A binder for this site on methylglyoxal synthase from Panacibacter has to cover a largely helical surface on which aromatic and aliphatic side chains lie among charged and polar ones. The chemical problem is to bury the nonpolar patches while giving the neighbouring polar groups acceptable partners, whether protein or water.

Target sequence: MEKGNMTTVKRIAITAQEHKKTELIEWSYFKREALAKHQLIATGTTADIIEGTVDVPVQKILSGAVGGYTQLATMIEEGKIDALIFFSDAMKDSFNNSDIRKLLELAISHNIIVCCNRTTADYVMDSILMNESYTPEGPAYIPASKKGALTAVAEDEIKLAV

Starting design, a 93-residue minibinder: SSLSSAETFEEMIELLEELIKDGDTDEDTKERARELLKEVRKALKKARKKGESEDTKKAVRELFKMMGRVLRDNEPIFLKFIKLEYRFEVDNQ

Predicted complex (target, then binder):
Amino acid sequence: MEKGNMTTVKRIAITAQEHKKTELIEWSYFKREALAKHQLIATGTTADIIEGTVDVPVQKILSGAVGGYTQLATMIEEGKIDALIFFSDAMKDSFNNSDIRKLLELAISHNIIVCCNRTTADYVMDSILMNESYTPEGPAYIPASKKGALTAVAEDEIKLAV
Amino acid sequence: SSLSSAETFEEMIELLEELIKDGDTDEDTKERARELLKEVRKALKKARKKGESEDTKKAVRELFKMMGRVLRDNEPIFLKFIKLEYRFEVDNQ
Repeated sequence: MEKGNMTTVKRIAITAQEHKKTELIEWSYFKREALAKHQLIATGTTADIIEGTVDVPVQKILSGAVGGYTQLATMIEEGKIDALIFFSDAMKDSFNNSDIRKLLELAISHNIIVCCNRTTADYVMDSILMNESYTPEGPAYIPASKKGALTAVAEDEIKLAV
Repeated sequence: SSLSSAETFEEMIELLEELIKDGDTDEDTKERARELLKEVRKALKKARKKGESEDTKKAVRELFKMMGRVLRDNEPIFLKFIKLEYRFEVDNQ
């Protein structure tokens, strides 16, 4: 598979801030048939509840509060995550949390599927595209290992324009 | 306040009784619910005698697994169940 390709089976990270965890586990029940078609990763104790709810294996990682967001961020950097379902409190604490901010920045820059509320997650999980292969359009971010090939043109343009 | 193991068993009993009374639930599922109800009642009696402990919390978690299998196909009851499960884990972690 080419870099960035999503297969028909998506690798879906599922997490929520504390006040949204009840809504997340309820949502996982309603979407259990759609979620069961994919590979699921979830943080902390929520992973166990989601696994029992959707009845397929869920990879359990640390809770967000003790390093789970950093684990997810690393997985995104490594190209191991196709979709991030992150039910956020939408409070200033979310924007002030550096681990959450870094996680969201990486998800955006890698152009993966990002759902930060239930409405978006509903629409995404019902999309025909979730069950099809998909090649995201090239990201605004280019990994350092690939800048060499592109820099032959882009670096000259940057220097001339300044 | 904090949700004890005994209170959790009491809520499990209520959910199982609700399932048994449900007109749309098939008889095989109701029989499984009746068997599970016996086990939860035994666990509640033990918890009331011994009080809160790691052993009673472990019993709660074992019964949660069995509850999930029995309740899964009844949406209103299952949603109550996963909220109970979450409340217990918040209060006991």

The starting design meets the target mainly through its fourth helix, which runs from the target's Tyr29 and Phe30, past Ile25 and Ile49, towards Glu18 and Thr45. All structures and outcomes described here are computed predictions, not measurements. Substitutions are always in the binder, and each variant is compared with the baseline, the best design up to that point.

## Variant 1: L79W/I82F

L79W/I82F is predicted to bind far worse than the starting design. Leu79 rests against the target's Glu26, Tyr29 and Phe30, and Ile82 against Ile25 and Glu26. With both enlarged, no reliable complex emerges. The rings may crowd the interface, but their separate effects are unknown.

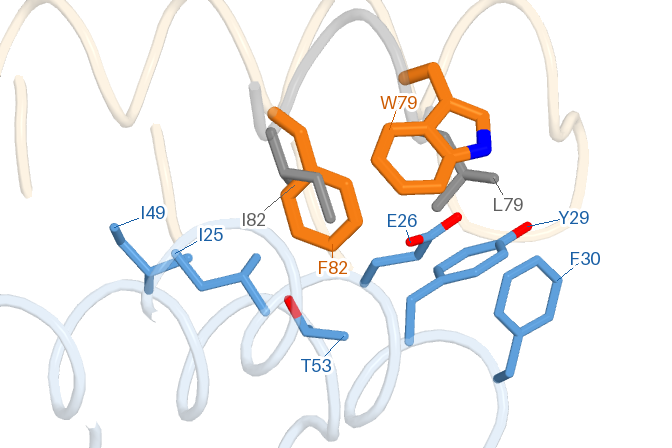
L79W/I82F beside target Ile25, Glu26, Tyr29 and Phe30, with old side chains gray, new ones orange and target residues blue. Only one of the repeated predictions is pictured each time, with dashes for its possible hydrogen bonds; the text follows the consensus of the predictions, so the two can differ.

## Variant 2: E85N

E85N underperforms severely in silico. Glu85 lies against the target's Ile49, presumably through its methylene groups. Asparagine is shorter and uncharged, but the variant's placement is too uncertain to show whether either difference matters.

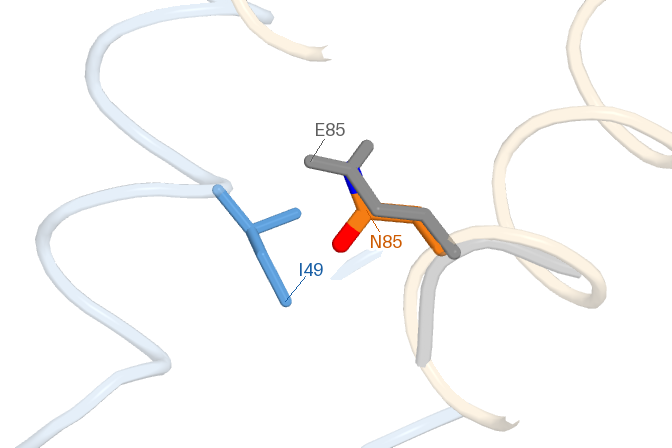
E85N beside target Ile49.

## Variant 3: I82Y/Q93V

I82Y/Q93V is predicted to be strongly deleterious. It puts a phenol where Ile82 meets the target's Ile25 and Glu26, and removes the amide with which Gln93 hydrogen-bonds to Thr45. No dependable binding geometry results, and either change could be responsible.

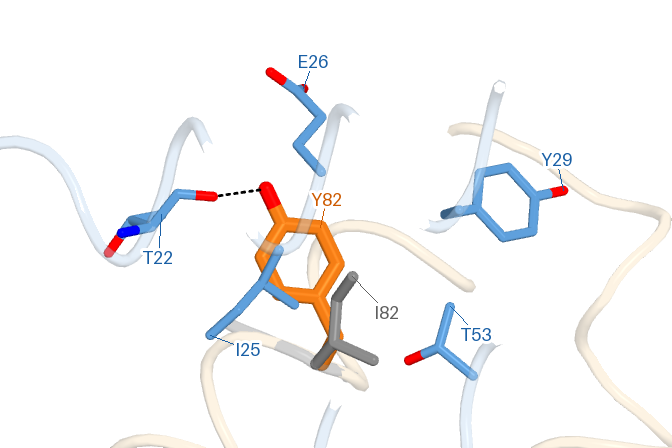
I82Y near target Ile25, Glu26 and Tyr29.

## Variant 4: R69K/V90E

R69K/V90E outperforms the starting design in silico and becomes the baseline. Position 69, in the third helix, makes no persistent target contact as either arginine or lysine. Val90 only grazes the target's Glu18, and Glu90 brings a like charge near it. These contacts do not explain the gain, which cannot be assigned to either substitution.

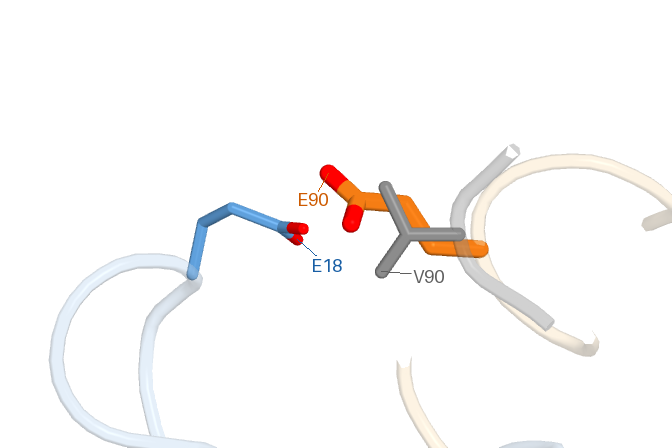
V90E beside target Glu18.

## Variant 5: E85N

On the new baseline, E85N is again predicted to bind much worse. Glu85 still leans on the target's Ile49, and asparagine again leaves the complex poorly defined, so the sensitivity holds in both backgrounds.

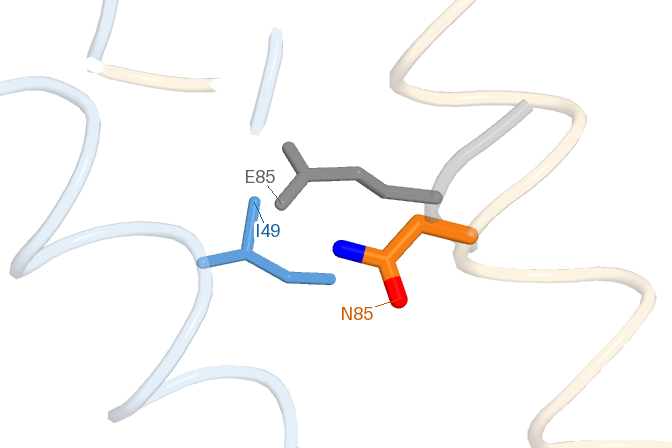
E85N next to target Ile49.

## Variant 6: E75F

A large loss of binding is predicted for E75F. Glu75 lies against the target's Tyr29 and Phe30, seemingly suitable neighbours for another ring, yet phenylalanine yields no credible arrangement of the chains. A flexible side chain may fit here where a bulky ring cannot.

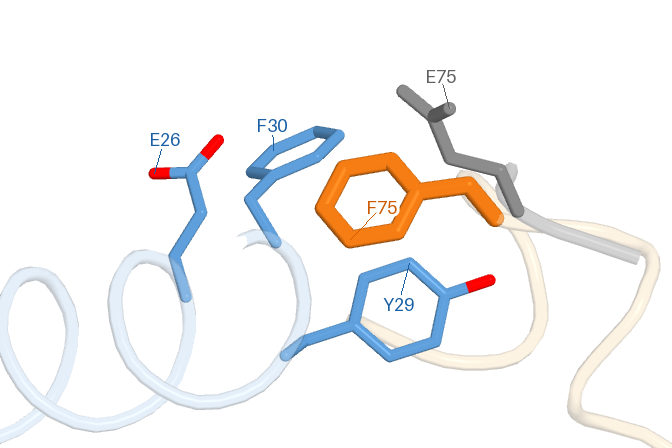
E75F beside target Glu26, Tyr29 and Phe30.

## Variant 7: F78M

F78M is predicted to bind worse. Phe78 spans the target's Tyr29 and Thr53, whereas methionine touches only Tyr29. The binder's Ile82 also exchanges its contact with Ile49 for one with Tyr29, suggesting that the broad ring helps keep neighbouring packing in register.

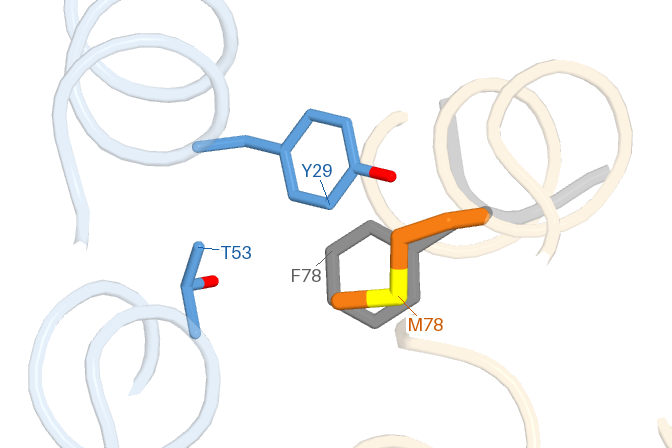
F78M with target Tyr29 and Thr53.

## Variant 8: I82K

I82K underperforms the baseline in silico. Lysine retains the packing of Ile82 against the target's Ile25 and Ile49, reaches Thr53, and hydrogen-bonds to the Ile49 backbone. The added contacts probably fail to repay the cost of drawing a charge out of water into nonpolar surroundings.

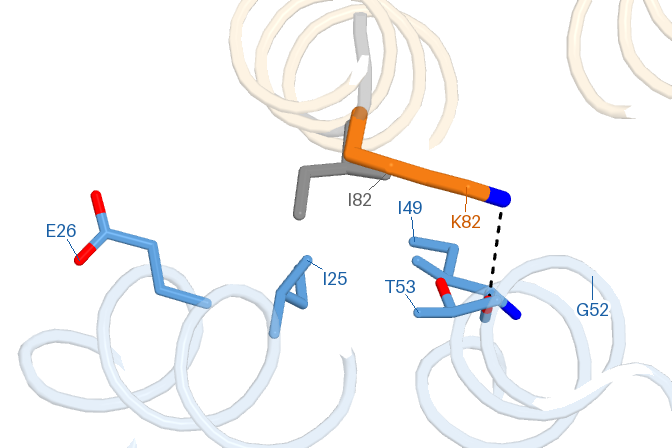
I82K among target Ile25, Ile49 and Thr53.

## Variant 9: E75P

E75P is predicted to be highly deleterious. Proline keeps the contact Glu75 makes with the target's Tyr29 but loses Phe30. Besides having less reach, it constrains the backbone and may alter the start of the fourth helix.

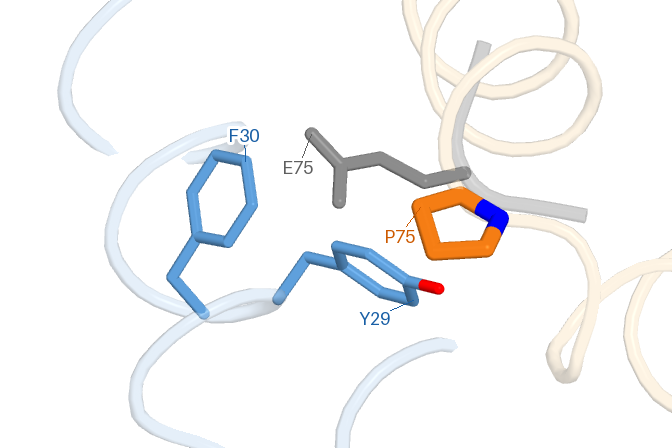
E75P with target Tyr29 and Phe30.

## Variant 10: K83R

K83R is predicted to be beneficial and is carried forward. Lys83 touches the target's Thr22 and Glu26 and forms a salt bridge with the latter. Arginine retains only the salt bridge, so the gain may reflect a better pairing of its planar guanidinium group with the carboxylate.

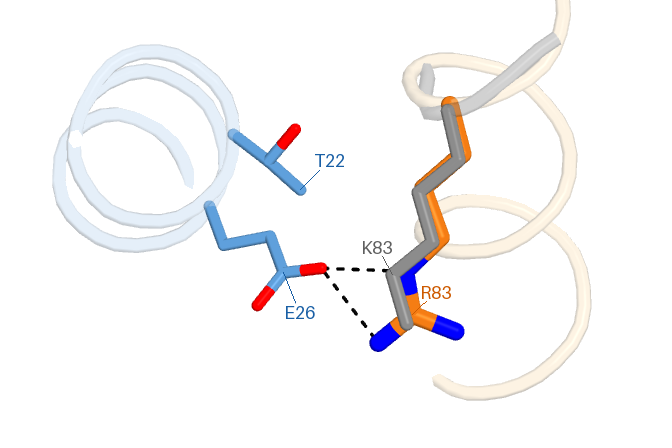
K83R beside target Thr22 and Glu26.

## Variant 11: F78T

With F78T, the design is predicted to bind worse. Like methionine, threonine keeps the target's Tyr29 and loses Thr53. The binder's Ile82 leaves Glu26 and Ile49 for Tyr29, and its Arg72 approaches the like-charged Arg32 of the target. Both replacements thus suggest that the ring supports packing beyond its own contacts.

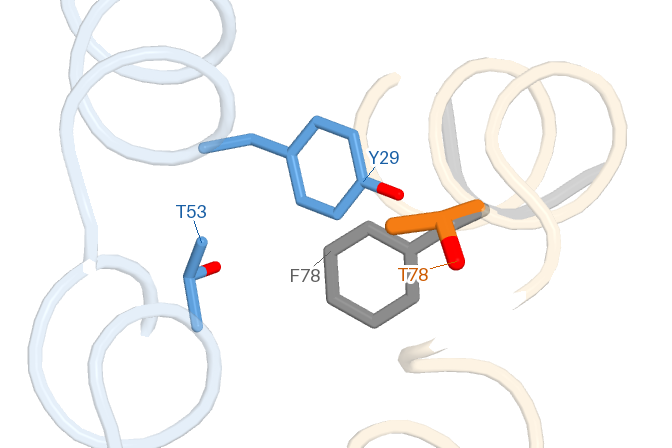
F78T with target Tyr29 and Thr53.

## Variant 12: R72S

R72S underperforms by a wide margin in silico. From the third helix, Arg72 hydrogen-bonds to the backbone of the target's Gly52 and Thr53, while its own backbone bonds to Tyr29. Serine preserves only the Tyr29 bond. Arginine's reach probably matters because it can satisfy exposed carbonyls at the end of a target helix.

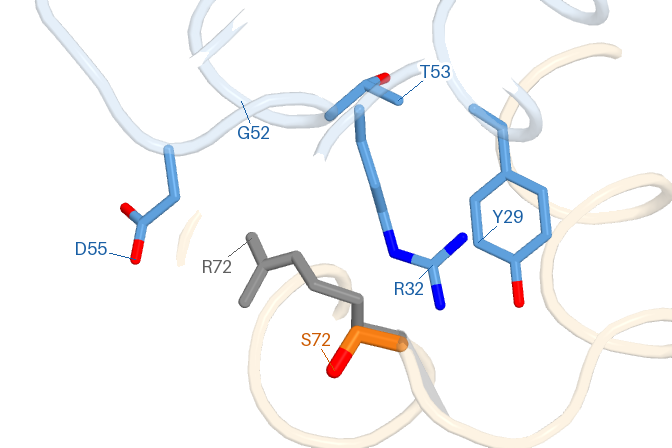
R72S near target Tyr29, Gly52, Thr53 and Asp55.

## Variant 13: Y86W

Y86W is predicted to be neutral and is not retained. Tyr86 hydrogen-bonds to the target's Glu18 and sits against Lys21, Ile25 and Ile49. Tryptophan gives up that bond and Ile25, keeps Lys21 and Ile49, and packs against Glu18 and Thr46. New packing apparently offsets what is lost.

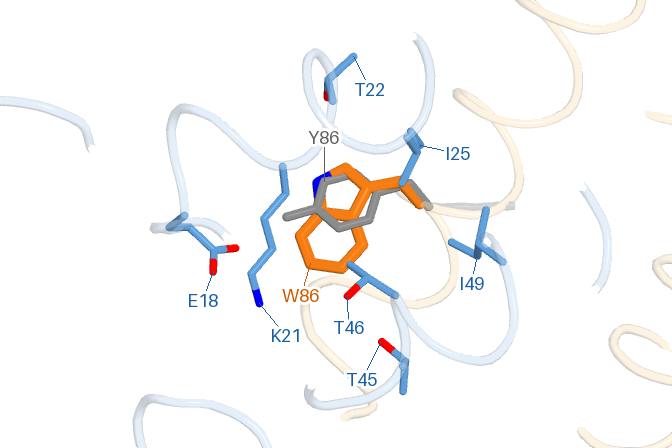
Y86W among target Glu18, Lys21, Ile25, Thr46 and Ile49.

## Variant 14: R83Y/D91T

R83Y/D91T performs about as well as the baseline in silico and is set aside. Tyr83 trades the salt bridge to the target's Glu26 for contact with Thr22, while position 91 has no lasting target contact before or after. The binder's Ile82 also loses Glu26, and its Tyr86 loses Ile49. The contacts do not explain why these losses are tolerated, and compensation by D91T cannot be excluded.

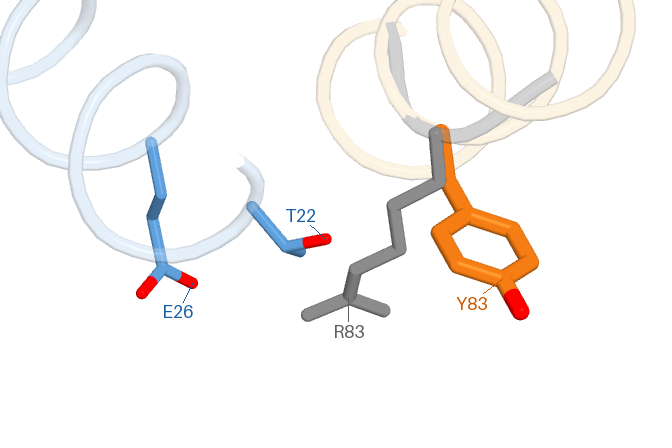
R83Y beside target Thr22 and Glu26.

## Variant 15: R83E

R83E is predicted to bind far worse. The salt bridge to the target's Glu26 disappears, and glutamate merely brushes Thr22. The binder's Leu79 loses Phe30 and Ile82 loses Ile49, while Arg72 pairs with Asp55 but nears Arg32. Since the variant with uncharged tyrosine was tolerated, repulsion from Glu26 is a likelier cause than the missing bridge alone.

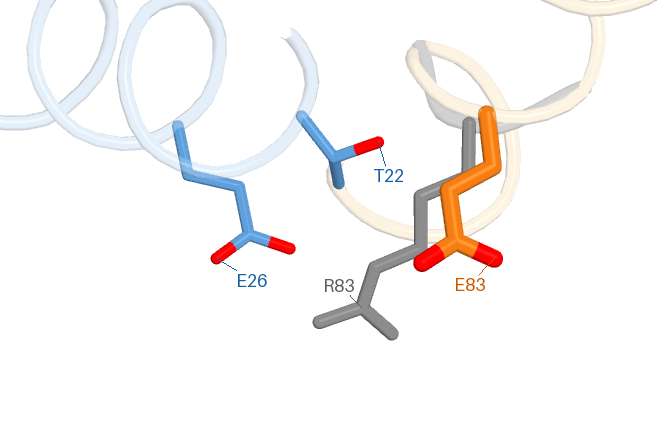
R83E with target Thr22 and Glu26.

## Variant 16: E85L

The prediction for E85L is strongly deleterious. Leucine might seem a natural partner for the target's Ile49, which Glu85 touches, but no reliable complex is obtained. Both polar and nonpolar replacements therefore fare badly, perhaps because glutamate's length or charge matters in a way its contact does not reveal.

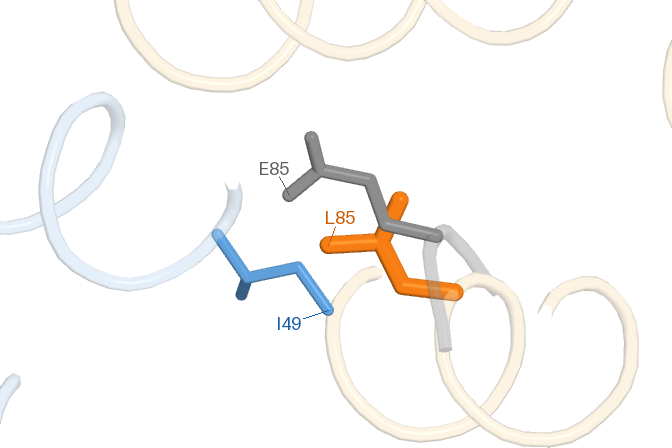
E85L beside target Ile49.

## Variant 17: Y86L

Y86L outperforms the baseline in silico and replaces it. Leucine gives up the hydrogen bond to the target's Glu18, keeps Lys21, Ile25 and Ile49, and adds Thr22. The binder's Glu90 also gains a salt bridge to Lys21. Together with the tryptophan result, this suggests that the hydrogen bond is dispensable and that a compact hydrophobe fits better, possibly leaving room for the new ion pair.

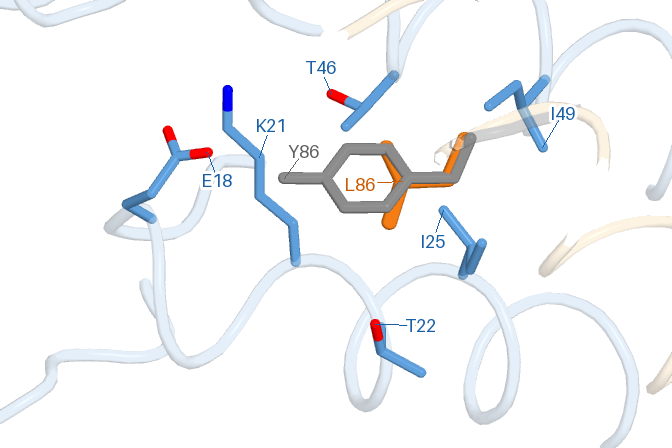
Y86L among target Glu18, Lys21, Thr22, Ile25 and Ile49.

## Variant 18: E75D/I82Y

E75D/I82Y is predicted to bind much worse. It shortens the side chain lying against the target's Tyr29 and Phe30 and enlarges the one against Ile25, Glu26 and Ile49. The complex is too uncertain for new contacts to be assigned. Every variant with a ring at position 82 fares badly, but each carries a second substitution.

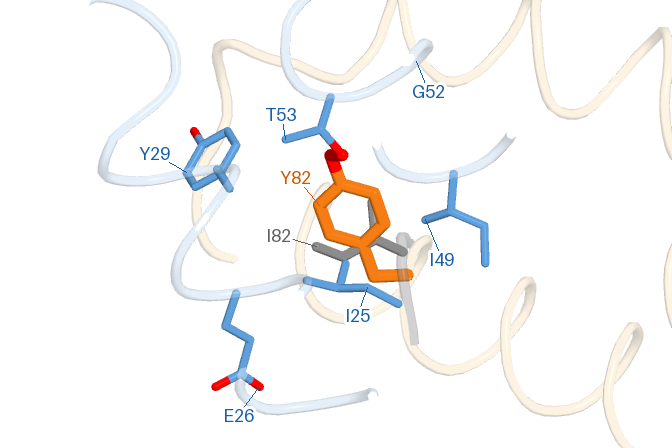
I82Y near target Ile25, Glu26 and Ile49.

## What the predictions favor

The best design is variant 17, which carries R69K/K83R/Y86L/V90E. It has a confidently modelled interface and is predicted to bind far better than the starting design.

Final sequence: SSLSSAETFEEMIELLEELIKDGDTDEDTKERARELLKEVRKALKKARKKGESEDTKKAVRELFKMMGKVLRDNEPIFLKFIRLELRFEEDNQ

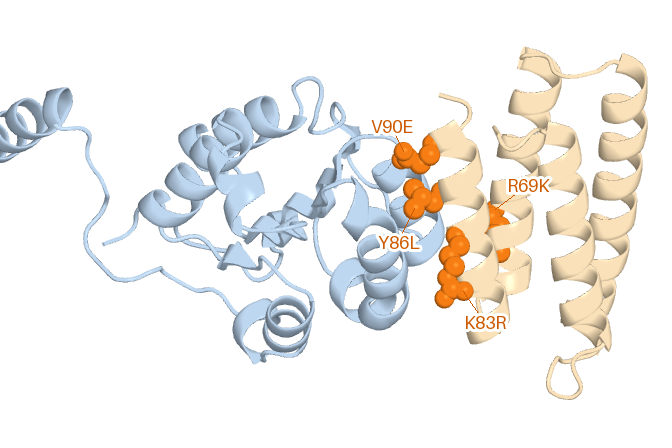
The final complex, with the target pale blue, the binder pale orange and side chains that differ from the start shown as orange spheres.

The predictions favor a hydrophobic core on the binder's fourth helix: an aromatic ring at 78 spanning the target's Tyr29 and Thr53, and compact aliphatic side chains at 79, 82 and 86 covering Phe30, Ile25 and Ile49. Leucine is the best residue tested at 86, while the case against rings at 79 and 82 rests only on paired substitutions.

Around this core, long charged side chains are preferred: arginine at 72 for the target backbone at Gly52 and Thr53, arginine at 83 for Glu26, and glutamate at 75 and 85, resting on Tyr29/Phe30 and Ile49 respectively. Glu90 pairs with the target's Lys21 in the final model, although its contribution was never isolated.

The changes to avoid are a negative charge at 83, lysine at 82, a smaller side chain at 72 or 78, and proline at 75. Replacing Glu75 or Glu85 with a hydrophobe is also disfavored, however nonpolar the facing target surface appears.